# Shaping a minibinder against a DUF7832 protein

The target is a DUF7832 domain-containing protein from Flavobacteriaceae, possibly a single domain of it.

Target sequence: MFGKLFNKKKKELKEVDESFVFDKAKYHFDSINEAELDEEQAYVHTGLFFAWVIKNDLYSEFLLEESNDEIEKTKSEQISPSELYMNWDGVLIGELLNKIGFNFAMDYFEFDNGEYVNDYEETLSSEDDPDIFRVRNNWENYHKIAKIIDNRFEKWNKNWC

The binder is a helical miniprotein of 80 residues.

Starting sequence: SRSVKLRIAFFQFRVNFLLDLMQGLSEERGGAVRYDEAESRRRLNEIIALYRNGQLDEGDAAYADLKRDLTAQLAAARAQ

Predicted starting complex, target first:
Amino acid sequence: MFGKLFNKKKKELKEVDESFVFDKAKYHFDSINEAELDEEQAYVHTGLFFAWVIKNDLYSEFLLEESNDEIEKTKSEQISPSELYMNWDGVLIGELLNKIGFNFAMDYFEFDNGEYVNDYEETLSSEDDPDIFRVRNNWENYHKIAKIIDNRFEKWNKNWC
Amino acid sequence: SRSVKLRIAFFQFRVNFLLDLMQGLSEERGGAVRYDEAESRRRLNEIIALYRNGQLDEGDAAYADLKRDLTAQLAAARAQ
């Protein structure tokens, strides 16, 4: 009975849609240019999530084959947390994620329905003037948001079990 | 809930995403897909102005209309 209830409570993971677009940095350039901010800011919010994906081994075999050295440098914090994402021209699509990573990103990161950008703004932006485009690309900020993402992922996993 | 700045960034993101899809489809078809990018950007600017003026409900309604129209245009183009 527990195994059957456990399996019925388990959300069925969807197959990866490799062409699904989670974000492109270019979609944010209007906001960045209007505010006269550094173009890097178009990359940081998604770049920190992608660094978390890397650290948790939720990326695809395709990404591993293409970016093995940069994956290792990200895990050892030898490059900035958003650097790999920026080197991929700021394009986060389903092809870069494994099945668990894709399904988690659809539920948590996806911009219409996910809570990631809300958690990001609350955790990392200024209390006086909240702005997701004024967050430094550094490992201190990564670890602040990663703690939130870890908690979200743990809860998300329990909903499967 | 999202701040005013985050809501404006979201509107710009979504419209740019939908227009990017339309552009990609047009490129696949050698430019045969018609859509009015300039009008869509004018409506986006109106939505942003409403939000900046504190007219949030009006901005949300205008965004919903623009999103619906762009989504319908994309669906119609894909059906060709």

The target's site combines aromatic and aliphatic side chains (Y27, F111, V117, I132, F133) with acidic ones (D30, D112, E121, D129, D131) and the basic pair K24 and K26. The binder meets it mainly through helix 1.

All structures and outcomes here are computed predictions, unverified by experiment. Each round makes replacements in the template, the best design so far.

## Round 1

The binder is changed by F10Y/F13R/D20F in helix 1. F10 rests on target F111 and D112, F13 nestles among target D23, Y27, H28 and F111, and D20 forms salt bridges with target K24 and K26.

What follows for predicted binding is severe impairment, and the variant cannot be placed reliably. Burying a charge among aromatics and removing salt bridges could each be responsible.

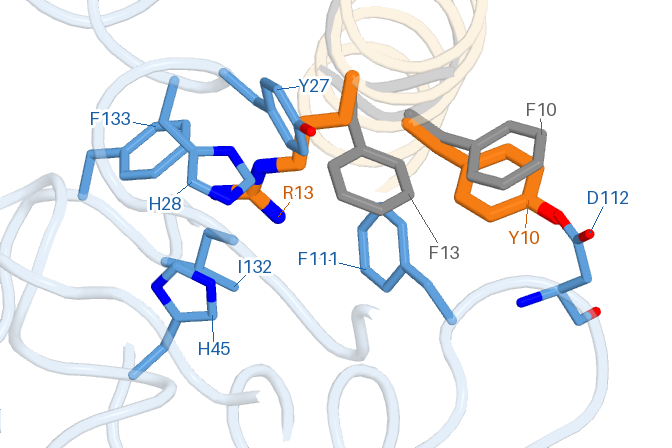
F13R and F10Y overlaid on the template's pose, with old side chains gray, new ones orange, and target residues, including Y27, H28 and F111, blue. These views use one predicted model apiece and draw its polar contacts as dashes; a bond that most other predictions lack is treated as absent in the text.

## Round 2

S3A/L6K alters S3, a loop residue hydrogen-bonded to target E121, and L6, which lies against target V117, E121 and I132.

The modelled complex is far less stable. The binder shifts, with K6 against target E121 and A3 lacking a partner. Lysine probably suits leucine's largely nonpolar patch poorly, though the lost hydrogen bond may also matter.

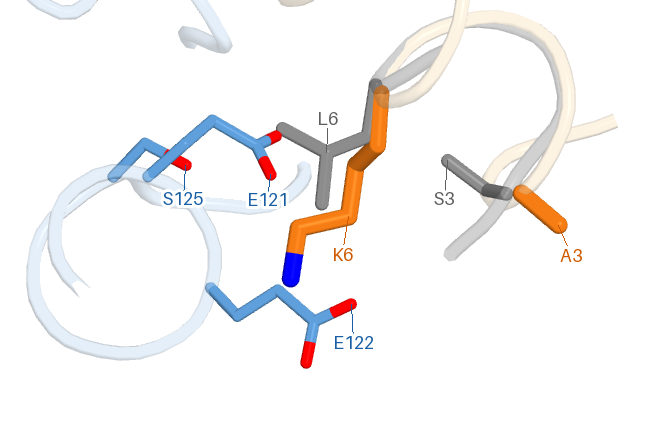
L6K and S3A, superimposed near target E121, E122 and S125.

## Round 3

K67Y replaces a helix 3 lysine that only grazes target D112.

Benchmarked against the template, the variant ranks about equally for predicted binding. Y67 finds no lasting contact, suggesting little is at stake here. The starting design remains the template.

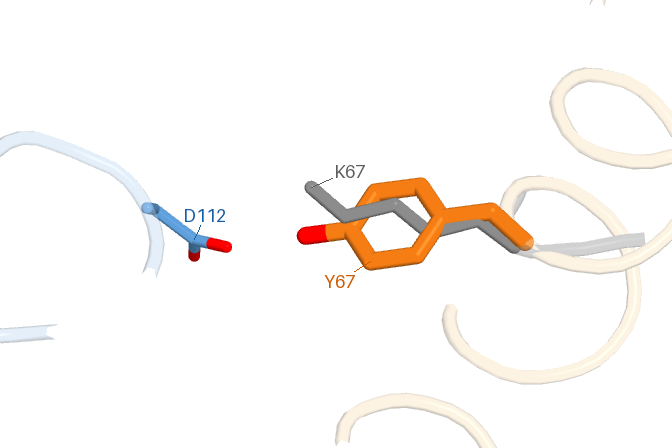
K67Y beside target D112.

## Round 4

Helix 1 receives Q12Y/F17K/S26R. Q12 hydrogen-bonds to target S31, F17 leans on target V21 and Y27, and S26 has no regular partner.

The predicted result is enhanced binding, and this becomes the template. Y12 lies against target D30 and S31 and hydrogen-bonds to target E34. K17 retains the old packing and adds a hydrogen bond to the target's V21 backbone. R26 stays unengaged, while R41 loses its salt bridge to target D30. Combining packing with a polar tip may help at positions 12 and 17, but no replacement can be credited individually.

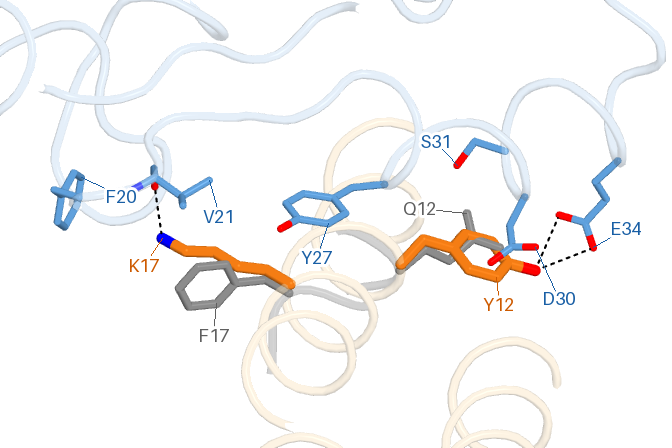
Q12Y and F17K with target V21, Y27, D30, S31 and E34.

## Round 5

R52E reverses the charge of a helix 2 residue salt-bridged to target E34.

Following this replacement, the modelled complex is about equally stable, and the template stays. E52 now sits near a like charge, so the original bridge seems to contribute little.

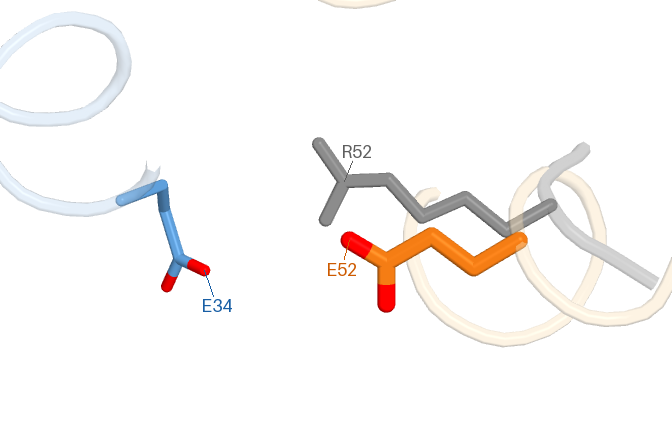
R52E beside target E34.

## Round 6

K5F/F10M/K17E alters K5, paired with target D129 and D131; F10, resting on target F111; and K17, bonded to the target's V21 backbone.

The variant ranks roughly level with the template for predicted binding and is not kept. F5 meets target P130, M10 still covers target F111, and E17 touches target Y27 but nears the target's acidic D112. Fresh contacts, including a hydrogen bond from binder Y63 to target D112, may offset the losses.

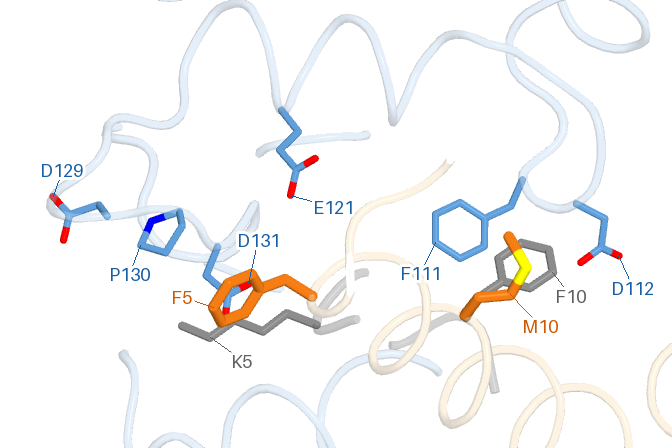
K5F and F10M with target F111, D129, P130 and D131.

## Round 7

The binder's opening loop is changed by R2I. In this template, R2 merely brushes target N118.

Essentially no net effect on binding is predicted, and R2 stays. Isoleucine brushes the same residue, so there is probably little to lose or gain.

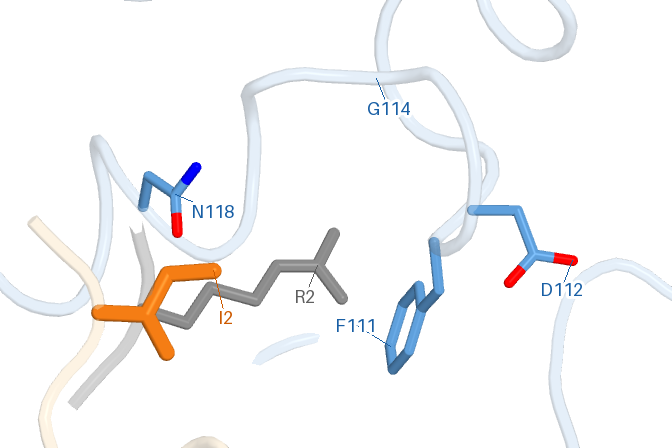
R2I near target F111, G114 and N118.

## Round 8

R2H/L6Q/K17F replaces the lightly engaged R2, along with L6, on target V117, E121 and I132, and K17, on target V21 and Y27.

The computed complex is much less stable and differently arranged. H2 meets target E122, Q6 moves to target S126, E127 and P130, and F17 lies among target D23, H28, H45 and F111. Since the starting design accommodates F17, losing the nonpolar L6 is a likelier cause.

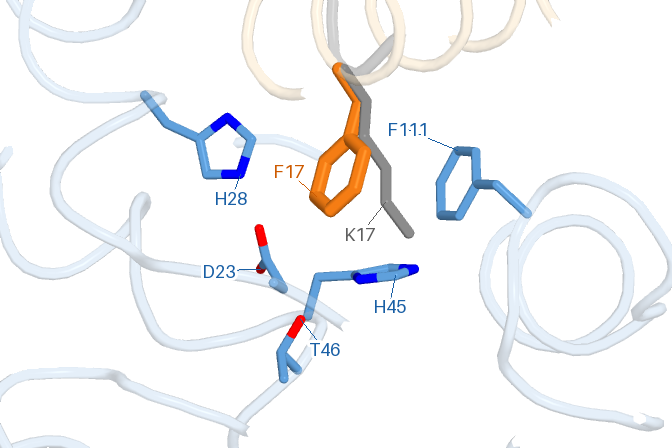
K17F, superimposed near target D23, H28, H45 and F111.

## Round 9

K5L/R14V/D20N neutralizes three salt-bridging residues in helix 1. K5 pairs with target D129 and D131, R14 with target E110 and D112, and D20 with target K24 and K26.

Against the template, predicted binding ranks far lower, and no dependable arrangement emerges. Removing so much charge pairing at once may leave the helix poorly anchored.

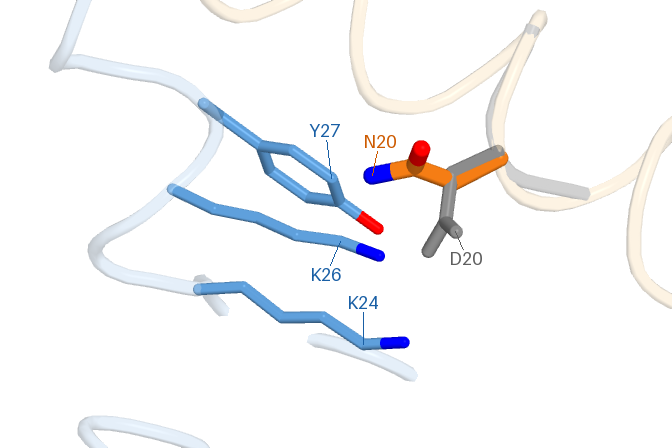
D20N overlaid on the template's pose, with target K24, K26 and Y27.

## Round 10

The binder is changed by R52E/Y63F. R52 bridges to target E34, while Y63, in helix 3, has no consistent target contact.

What follows is a predicted enhancement of binding, and both replacements enter the template. Neither new residue steadily touches the target, so contacts do not explain the gain. Because R52E alone is neutral, Y63F appears to matter, by itself or in combination.

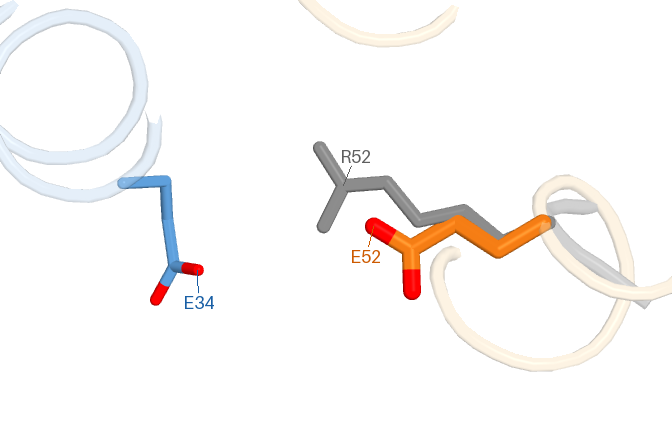
R52E with target E34.

## Round 11

S3E/F13Q/R41Q alters S3, bonded to target E121; F13, seated among target D23, Y27, H28 and F111; and R41, which skims target D30 from helix 2.

Following these replacements, the modelled complex is far less stable. E3 and Q41 lack partners, while Q13 still reaches target Y27, H28 and F111. A polar amide is probably a poor substitute for a ring there, although the other replacements may contribute.

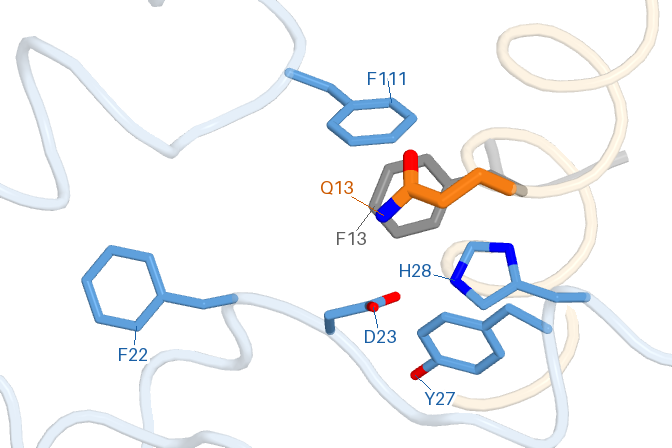
F13Q among target D23, Y27, H28 and F111.

## Round 12

D65E lengthens an acidic helix 3 residue with no persistent target contact.

Compared with the template, the variant ranks lower for predicted binding. E65 is equally unengaged, leaving the decline unexplained by contacts.

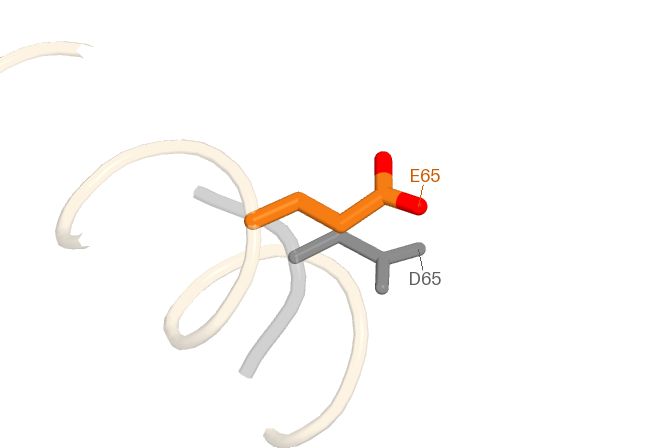
D65E in superposition, with no target residue close enough to draw.

## Round 13

Helix 1 receives K5L/L6N. K5 pairs with target D129 and D131, and L6 covers target V117, E121 and I132.

The expected consequence is greatly impaired binding, with no trustworthy placement. Round 6 tolerates losing K5, so suspicion falls mainly on another polar residue at position 6.

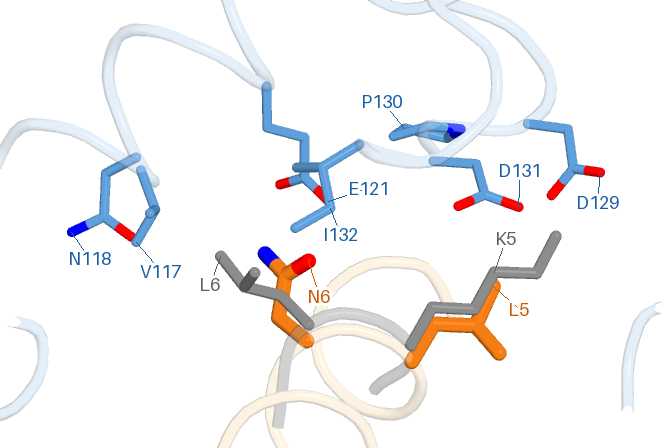
L6N and K5L overlaid on the template's pose, with target V117, D129, D131 and I132.

## Round 14

R2I/D20E alters R2, which now hydrogen-bonds to target N118 and the target's F111 backbone, and D20, which engages target K24, K26 and Y27.

The complex is predicted to be far less stable. E20 keeps those partners, whereas I2 loses its hold. R2I is neutral in round 7, so either arginine matters more in this template or the longer glutamate fits less comfortably.

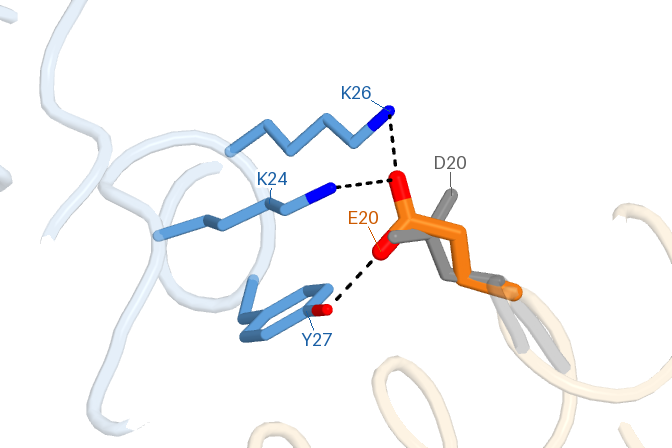
D20E with target K24, K26 and Y27.

## Round 15

R14F replaces the helix 1 arginine bridging to target E110 and D112.

Benchmarked against the template, the variant ranks higher for predicted binding and is carried forward. F14 has no stable target contact, but R2 gains packing against target F111 and a hydrogen bond to the target's G114 backbone. K5 also escapes the like charge of target R134. Releasing the bridges may let the binder's N-terminal end settle better.

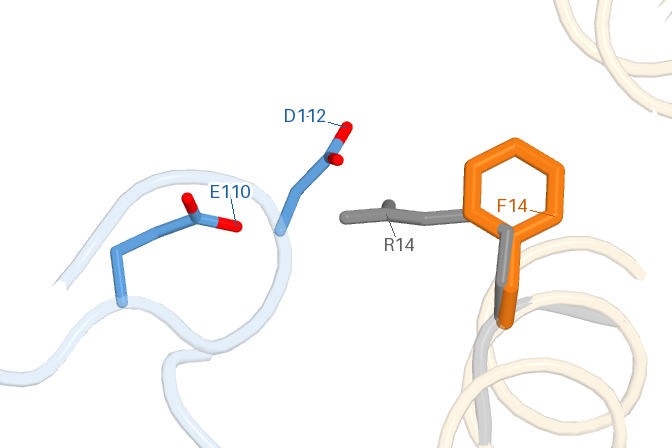
R14F near target E110 and D112.

## Round 16

The binder is changed by N16R in helix 1. N16 rests on target Y27 and hydrogen-bonds to its backbone and to target D30.

What follows for modelled binding is severe impairment. R16 still touches target Y27 and forms a salt bridge with target D30, but the backbone bond disappears, as do R2's recent gains. The short amide probably provides a geometry that arginine cannot match.

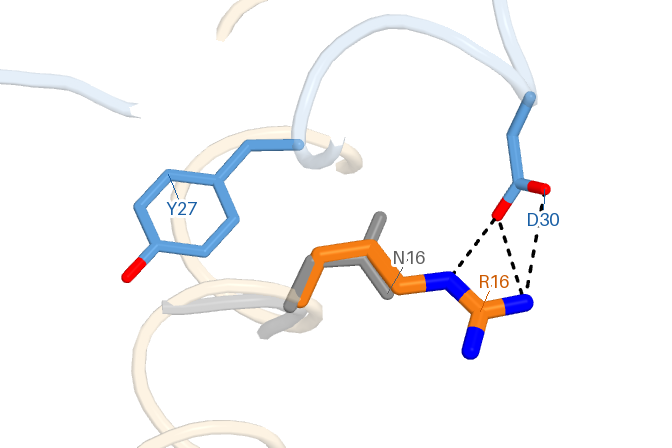
N16R with target Y27 and D30.

## What this target wants

The best design comes from round 15. It carries Q12Y/R14F/F17K/S26R/R52E/Y63F and has a confidently modelled interface, with predicted binding far better than the start's.

Final sequence: SRSVKLRIAFFYFFVNKLLDLMQGLREERGGAVRYDEAESRRRLNEIIALYENGQLDEGDAAFADLKRDLTAQLAAARAQ

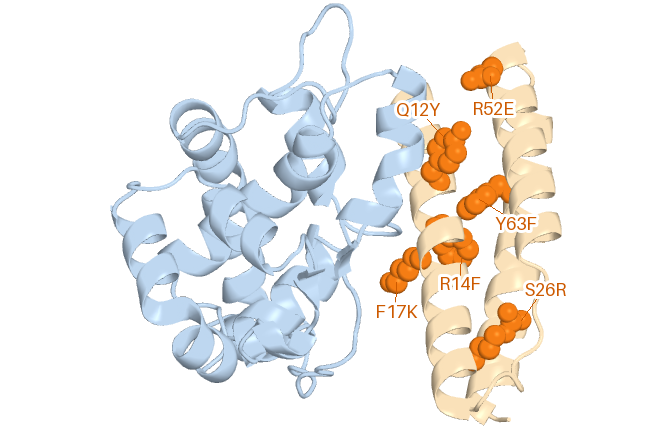
The final complex, with the target pale blue, the binder pale orange and the replaced side chains as orange spheres.

The predictions favor a helix with nonpolar anchors: leucine at 6 against target V117 and I132, and phenylalanine at 13 among target Y27, H28 and F111. Binder A9 and F10 extend that surface. They also favor short polar residues, with asparagine at 16 bonding to the target's Y27 backbone and aspartate at 20 facing target K24 and K26. Binder R2, Y12 and K17 add supporting contacts.

The predictions argue against arginine at 16, polar residues at 6 or 13, and replacing D20, although positions 6, 13 and 20 change only alongside others. Salt bridges are not automatically valuable on this acidic site: those from binder positions 14 and 52 appear dispensable. Positions off the interface, such as 63 and 65, also deserve care, since they too can shift predicted binding.